Shaping a minibinder for a Nudix hydrolase domain

A phenylalanine on a loop, with a methionine and two alanines close by, marks this site on a Nudix hydrolase domain-containing protein. The binder is a 65-residue minibinder with two helices. All structures and binding effects described here are computed predictions, not measurements.

Target sequence: MRDLKSQPMTGRMAEVALEYAEGTRTPADPRPASTVILLRNPPPTAPPRPATPATAPADPPRPAAPATGPTDPARPAGAETGRPEVYLLRRQRTMAFAAGMTVFPGGRVDATDSTVADSWSGPTPEWFGKRLGCSAETAAAYVAAAVRETFEESGVLLAGPSKDSVVGDTTGADWEADRVALETRELGFSEFLHRRGLVLRADLLGPWTHWITPEFEPKRYDTAFFVAALPAGQVTRDVTSESDQVTWIRPADAVAAVDAGEMLMLPPTYICCHELSQYDDVAAILDAAGEREIRAIMPTVRIDGDQAYLETT

Starting design: MSEFEEAMLRFLFFYDQFELALELLEESEDDDEDEEEAEAEAQELWQKAMEAFREFIRYFNEEER

A model of the two together, with the target as the first chain:
């Protein structure tokens, strides 16, 4: 076995790390956050229609297809159209020299997110807590923040009138007013669900990974990552002023764009895209999420003599 | 830890310092010379973060073989 972790930290990074390890600085408490990797299987691509005069063109007639026909569902002609896509947002840059970061929907857990247990369906907060390595109360807050932030940042709502349904259409003006009120914190998420007679559909979320910012960082986050399929009938919307671009993209194409310098991601986002690129459809990703063993990833500092080393295991 | 994990952590260190520098820059509005120095510091941190990021990408791709 070769230990690639033997190299010492150097420079200012090492100086800061030693201060934390020696106890002359106290690490910041990490703030909890949730991230949702929205997934879809894109529909088969239809050829573009030729440009025509300003009259409204009719769609081409559909062939008479059997609705449930042949026993060969794995036809090659649609192979690439079944590959999953992820929903990404590019943050607006604040400086001309700094490219905007591409991220999944997500944000900090709010103080009241843990109160949604009364409007909950699916696996229990205790189940999520075991999967994420936290208390049931903390897990409920992570899940609630995931659903709330996804709605705030994309218009997609992982909730419905019952354990068996989702809201079909969140694009109306009354829905948008609620989204803005949630975003500004004028409306609490538990109150929002209650007023609309909705239950949070926790069964639509699969825990995927868990990252904690190292102790030597000045701002720290404790982030739970979930995967979730775009609910049937719902569409993502470009609704947040904090982002200047949104896109559905195959994870492999996102990785290639980052490799080519055309897109910038934090490493956890990039690693998630790489992992997700290995699956053939959304169902396979959700099945894998149900079976993943998740340990919180937080690098630590080891002191050997007067040198500091980073460790993850 | 692997070489890509080390590069990832160097990136995160400099990137988080860059973001802190941006917050301080947004609070500093009264002195053009102090603002120029703060922007230059932020740009240097950004460059260090991007160098570490490129190393992360390189090592990650090498270690996936």
């Amino acid at each position: 076995m070769r230990d690639l972790k033997s190299q010492p930290m150097t420079g200012r990074m090492a100086e800061v790390a030693l201060e934390y390890a020696e106890g002359t600085r106290t690490p910041a408490d990490p703030r909890p956050a949730s991230t949702v990797i929205l997934l879809r299987n894109p529909p088969p691509t239809a050829p573009p229609r030729p440009a025509t005069p300003a009259t409204a063109p009719a769609d081409p007639p559909r062939p008479a297809a059997p609705a449930t026909g042949p026993t060969d569902p794995a036809r090659p002609a649609g192979a690439e159209t079944g590959r999953p896509e992820v929903y990404l947002l590019r943050r607006q840059r604040t400086m001309a020299f700094a490219a905007g970061m591409t991220v999944f929907p997500g944000g900090r857990v709010d103080a009241t997110d843990s109160t949604v247990a009364d409007s909950w369906s699916g696996p229990t907060p205790e189940w999520f807590g075991k999967r994420l390595g936290c208390s049931a109360e903390t897990a409920a807050a992570y899940v609630a923040a995931a659903v709330r932030e996804t709605f705030e940042e994309s218009g997609v709502l992982l909730a419905g009138p019952s354990k068996d349904s989702v809201v079909g259409d969140t694009t109306g003006a009354d829905w948008e007013a609620d989204r803005v009120a949630l975003e500004t914190r004028e409306l609490g998420f538990s109150e929002f669900l209650h007023r609309r007679g909705l239950v949070l559909r926790a069964d639509l979320l699969g825990p995927w990974t868990h990252w904690i910012t190292p102790e030597f960082e000045p701002k720290r986050y404790d982030t739970a990552f979930f995967v979730a399929a775009l609910p049937a009938g719902q569409v993502t919307r470009d609704v947040t002023s904090e982002s200047d671009q949104v896109t559905w993209i195959r994870p492999a194409d996102a990785v290639a764009a980052v490799d080519a310098g055309e897109m910038l991601m934090l490493p956890p986002t990039y690693i998630c895209c790489h992992e997700l690129s290995q699956y053939d459809d959304v169902a396979a990703i959700l099945d894998a999420a149900g079976e993943r063993e998740i340990r919180a990833i937080m690098p630590t500092v080891r002191i050997d003599g007067d040198q500091a080393y980073l460790e993850t295991t | 830890m692997s070489e890509f994990e080390e590069a990832m952590l160097r990136f995160l260190f400099f990137y988080d310092q860059f973001e802190l520098a941006l917050e301080l820059l947004e609070e500093s509005e009264d002195d053009d010379e102090d603002e120029e120095e703060a922007e230059a510091e932020a740009q240097e941190l950004w460059q260090k973060a991007m160098e570490a990021f490129r190393e992360f990408i390189r090592y990650f791709n090498e270690e996936e073989r």

At the start, binder F18, Q43 and W46 gather around that phenylalanine, target F97. The binder's second helix continues across target L264, Y270 and H274, while its first reaches target M13, F216 and E217.

Before D16S and F60Y go on an order sheet, are they predicted to hurt binding? No, they help in the model, and both carry forward. Serine at binder position 16 touches target E217 without aspartate's negative charge, plausibly easing repulsion. Binder Y60 keeps the old ring's contacts with target Y270, I271 and H274. Binder N61 gains hydrogen bonds to target Y270 and H274, while binder F13 loses touch with target E217. Neither change can be credited alone.

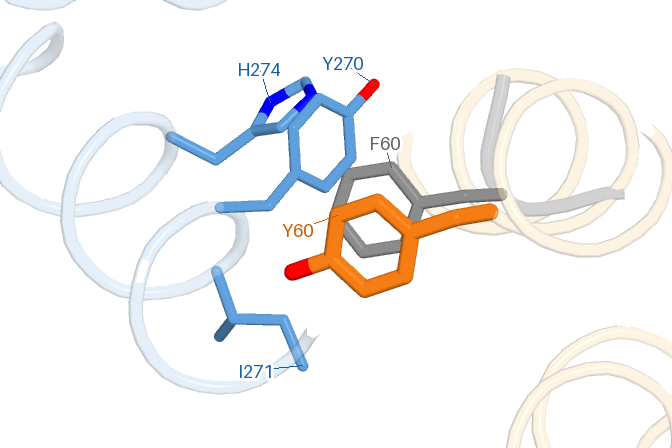
F60Y beside target Y270, I271 and H274, with the old side chain gray, the new one orange and target residues blue. Throughout, dashed lines are the polar contacts of just the one model drawn; the description keeps to bonds found in a majority of the models.

What is the expected outcome of R10F with S16Y? Probably diminished binding, so neither is kept. Binder position 10 adds target M9 and L310 to its contact with target M13, and binder Y16 reaches target T213 as well as E217. These wider contacts do not explain the setback.

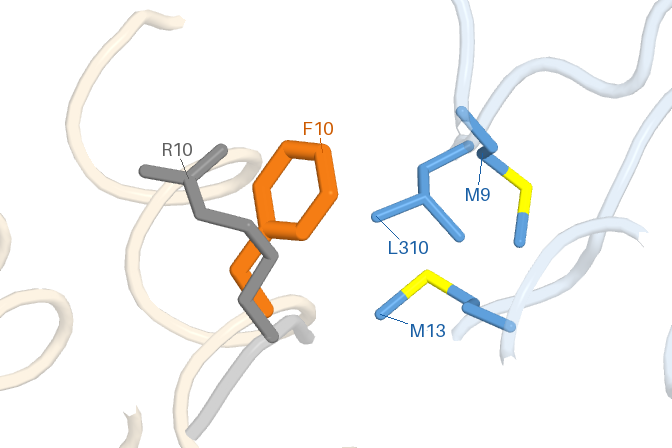
R10F with target M9, M13 and L310.

Would E39F with F56W be a gain or a loss for binding? A predicted loss, and the pair is dropped. Binder F39 keeps target M95 and adds F97. Binder W56 stays on target P267 and Y270 but leaves I271, and binder F53 loses target M265. Tryptophan may be too bulky here, though this round does not isolate it.

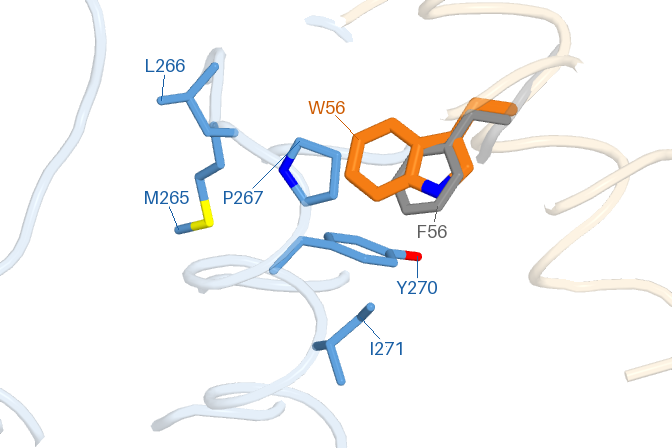
F56W with target P267, Y270 and I271.

Does the variant with Q43M and W46V gain or lose affinity? It is predicted to lose a great deal, and is discarded. No reliable bound arrangement emerges. Before the changes, binder Q43 touches target F97, while binder W46 covers target F97, A98, A99 and L264 and hydrogen-bonds to the F97 backbone. Valine is probably too small for that patch, although Q43M may contribute.

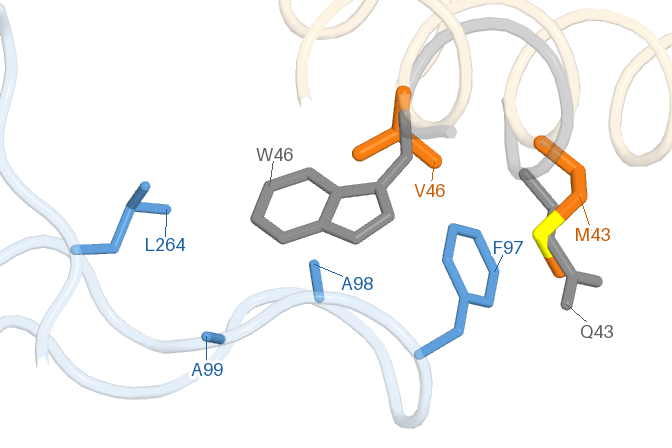
W46V and Q43M with target F97, A98, A99 and L264.

Are L9P and A42G predicted to improve on the best design so far? No, they are a large step backward and are left behind. Binder L9 rests against target F216, P299 and L310, but proline keeps only L310. Binder position 42 grazes target F97 either way. Proline and glycine both tend to destabilize helices, which may compound the lost packing.

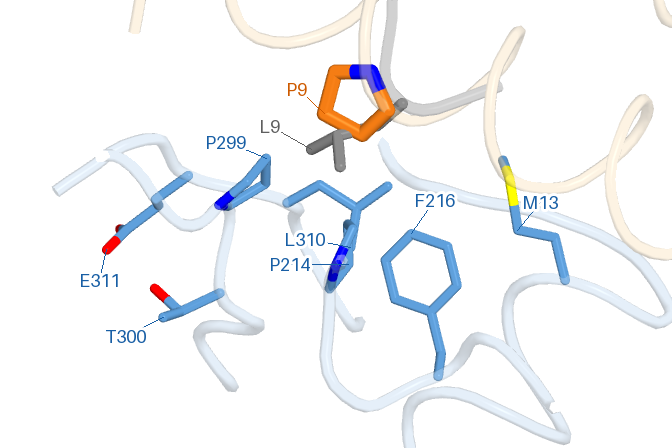
L9P with target F216, P299 and L310.

How do E6F and F56Y alter the interaction? They leave its predicted strength about the same and are not kept. Binder F6 retains target L310 and adds Q7. Binder Y56 hydrogen-bonds to the target M265 backbone but gives up target I271, and binder F53 loses target M265. Gains and losses may cancel.

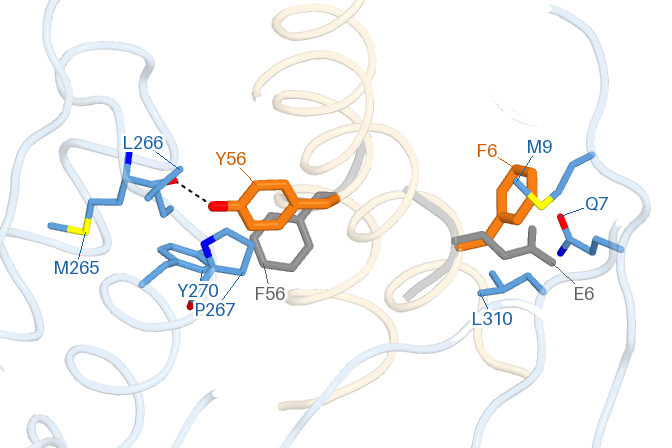
F56Y and E6F with target Q7, M265, P267, Y270 and L310.

Is E39F with F53M expected to hurt binding? No, the pair is essentially neutral, and is set aside. Binder F39 again adds target F97, while binder M53 only brushes target V258, L264 and M265, where phenylalanine fits closely. Tolerance of E39F here points toward F56W as the earlier problem.

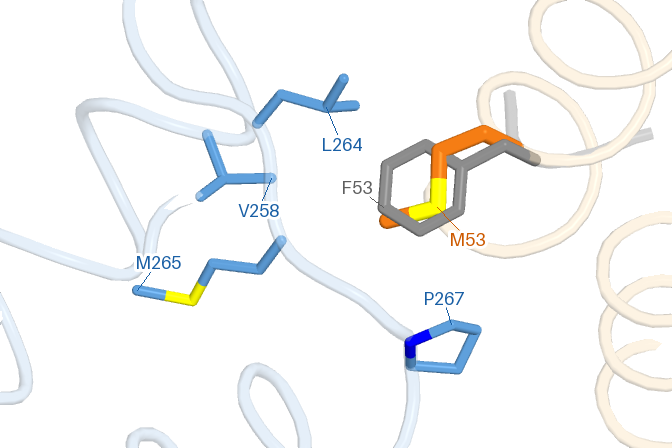
F53M with target V258, L264, M265 and P267.

What is expected from F11Y with F13M? Probably weaker binding, so both phenylalanines stay. Binder Y11 keeps target L266 and P267 and adds a hydrogen bond to the target M265 backbone. Methionine at binder position 13 keeps target M13 and F216 but loses R12 and V16. Losing the broad ring, or placing a hydroxyl in nonpolar surroundings, may outweigh the new bond.

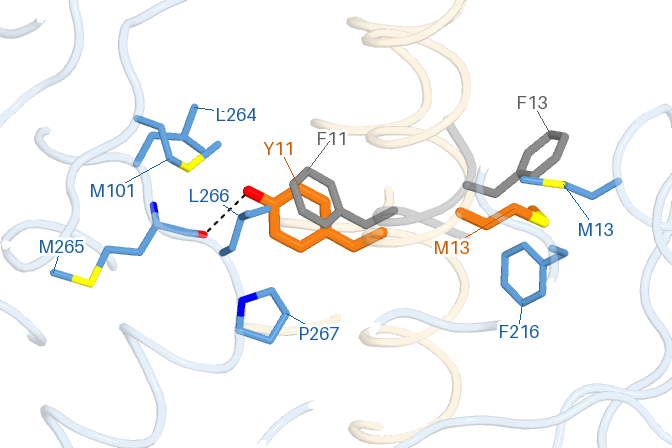
F13M and F11Y with target M13, F216, M265, L266 and P267.

Would F18K with Y60L be a gain or a loss? A large predicted loss, with no dependable model of the complex, so neither is kept. The changes remove one ring from target F97 and another from target Y270, I271 and H274. Charged lysine and smaller leucine probably cover these surfaces poorly, but their effects cannot be separated.

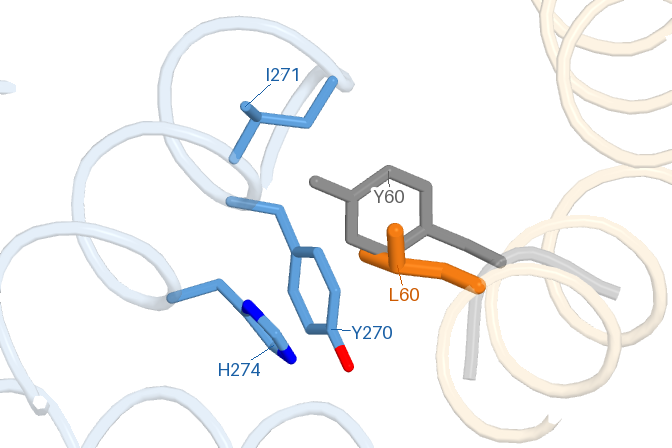
Y60L with target Y270, I271 and H274.

Does the variant with F53H and I57T gain or lose affinity? It gains predicted affinity, and both changes carry forward. Binder H53 keeps target L264 and trades packing against V258 and M265 for a hydrogen bond to the M265 backbone. Binder T57 keeps target Y270 but leaves V258 and D259, and binder M8 picks up target P299. Smaller, more polar side chains may suit this patch, with its available backbone and nearby acid.

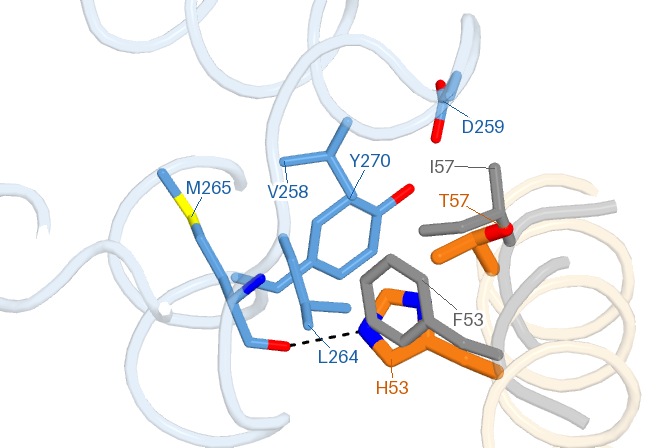
F53H and I57T with target V258, D259, L264, M265 and Y270.

Are L20Q and E44R predicted to improve on the best design so far? No, the result is roughly equal, and neither is kept. Binder Q20 settles against target P218, which leucine only skims, while binder position 44 has no lasting target contact either way. Binder M8 loses target P299 and binder L12 loses target F216, perhaps offsetting any benefit.

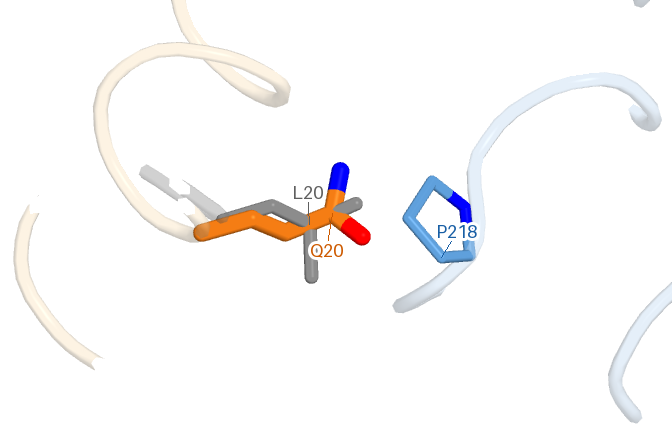
L20Q with target P218.

How do F14L and F18R alter the interaction? It is diminished in the model, so both are dropped. Binder position 14 has no consistent target contact before or after. Binder F18 lies against target F97 and A98, and arginine holds neither. Binder L22 also loses target M95, and binder Q43 loses target F97. The missing ring at position 18 is the likelier cause, though F14L could affect the binder's own fold.

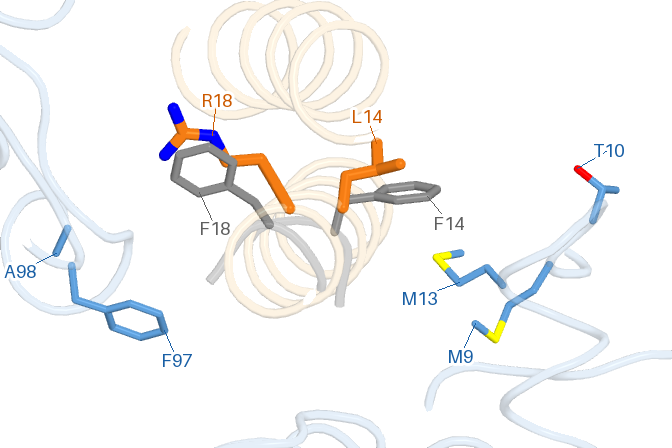
F18R and F14L with target M13, F97 and A98.

Before R10L and Q43R are ordered, are they predicted to hurt binding? No, they are essentially neutral, and the design stays as it is. Binder position 10 still meets target M13, and binder position 43 still meets target F97. The carbon portions of old and new side chains probably serve equally well.

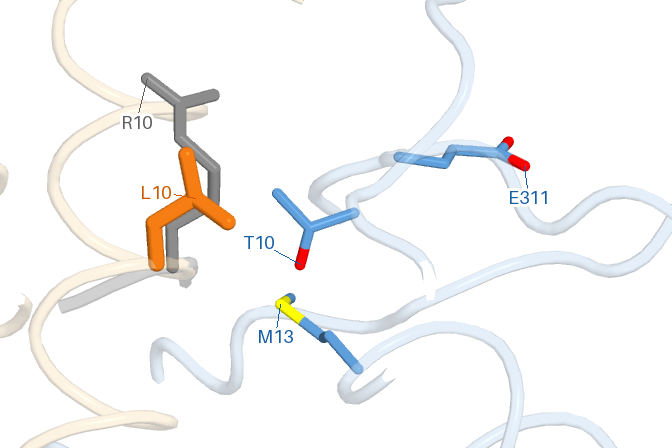
R10L with target T10, M13 and E311.

What is the expected outcome of L22A with Q43R? Probably unchanged binding, and neither is adopted. Binder A22 still reaches target M95, which binder F18 now touches too, perhaps making up for the shorter side chain. Binder R43 stays on target F97. Binder W46 loses its hydrogen bond to the target F97 backbone, suggesting that its packing matters more than that bond.

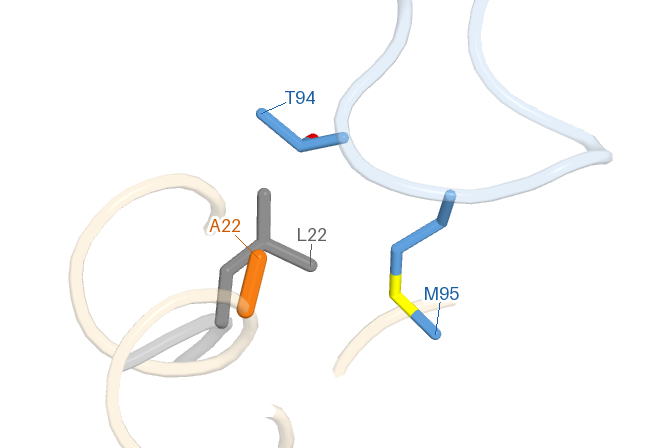
L22A with target T94 and M95.

Would L9I with Q43R be a gain or a loss for binding? Neither, by prediction, so the pair is set aside. Binder I9 keeps target F216 and P299 and adds L310, while binder R43 again rests on target F97. Unlike proline, isoleucine appears to preserve the nonpolar fit that leucine provides.

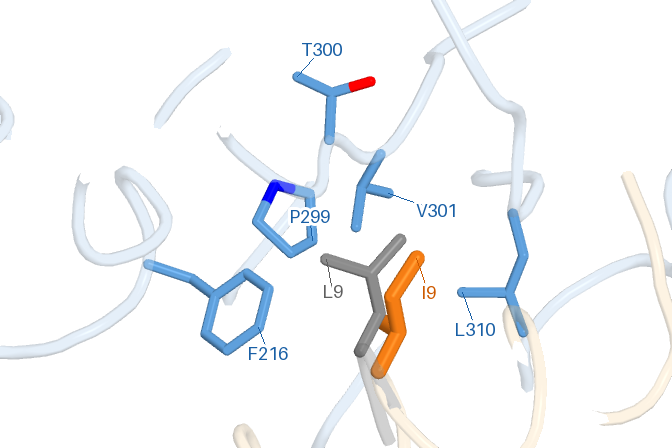
L9I with target F216, P299 and L310.

Does the variant with L20Q and Q43R gain or lose affinity? Neither; its computed affinity is about the same, and it is not kept. Binder Q20 again settles against target P218, and binder R43 keeps target F97. Binder E19 comes close to the similarly charged target E217, which may cancel any benefit.

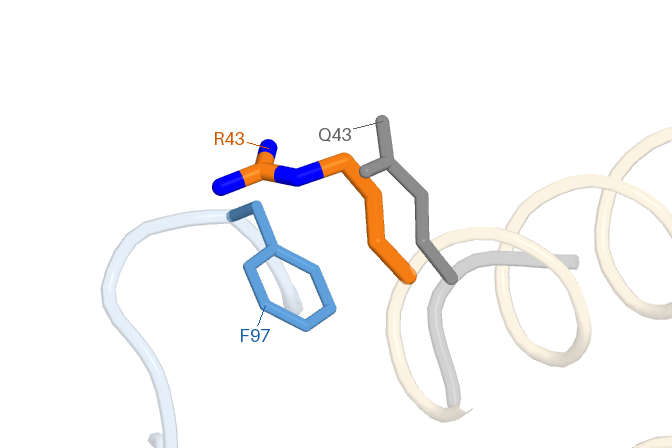
Q43R with target F97.

The best design overall carries D16S, F53H, I57T and F60Y. It is predicted to bind better than the starting design, with a confidently modelled interface.

Final design: MSEFEEAMLRFLFFYSQFELALELLEESEDDDEDEEEAEAEAQELWQKAMEAHREFTRYYNEEER

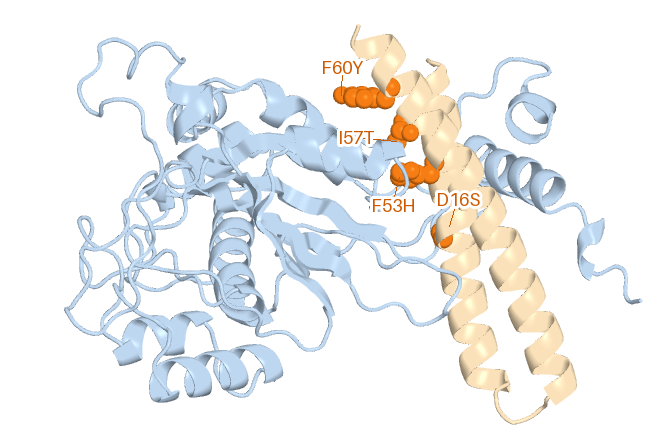
The whole final complex, with the target pale blue, the binder pale orange and the side chains that differ from the start as orange spheres.

The predictions favor a binder that covers this target's nonpolar patches with aromatic rings. Binder F18 and W46 belong around target F97, binder F11 and F56 against target P267, binder F13 across target M13 and F216, and binder Y60 along target Y270, I271 and H274. Binder position 9 takes leucine or isoleucine against target F216 and P299. Polar side chains are favored in a few places: serine at binder position 16 beside target E217, histidine at 53 bonding to the target M265 backbone, and threonine at 57 beside target Y270. Binder positions 20, 22 and 43 allow some variety.

Because the changes come in pairs, these preferences are inferences. The predictions argue against shrinking the rings at binder positions 46 and 60, putting a positive charge at 18, crowding 56 with tryptophan, placing an acid next to target E217, or introducing proline and glycine into the helices.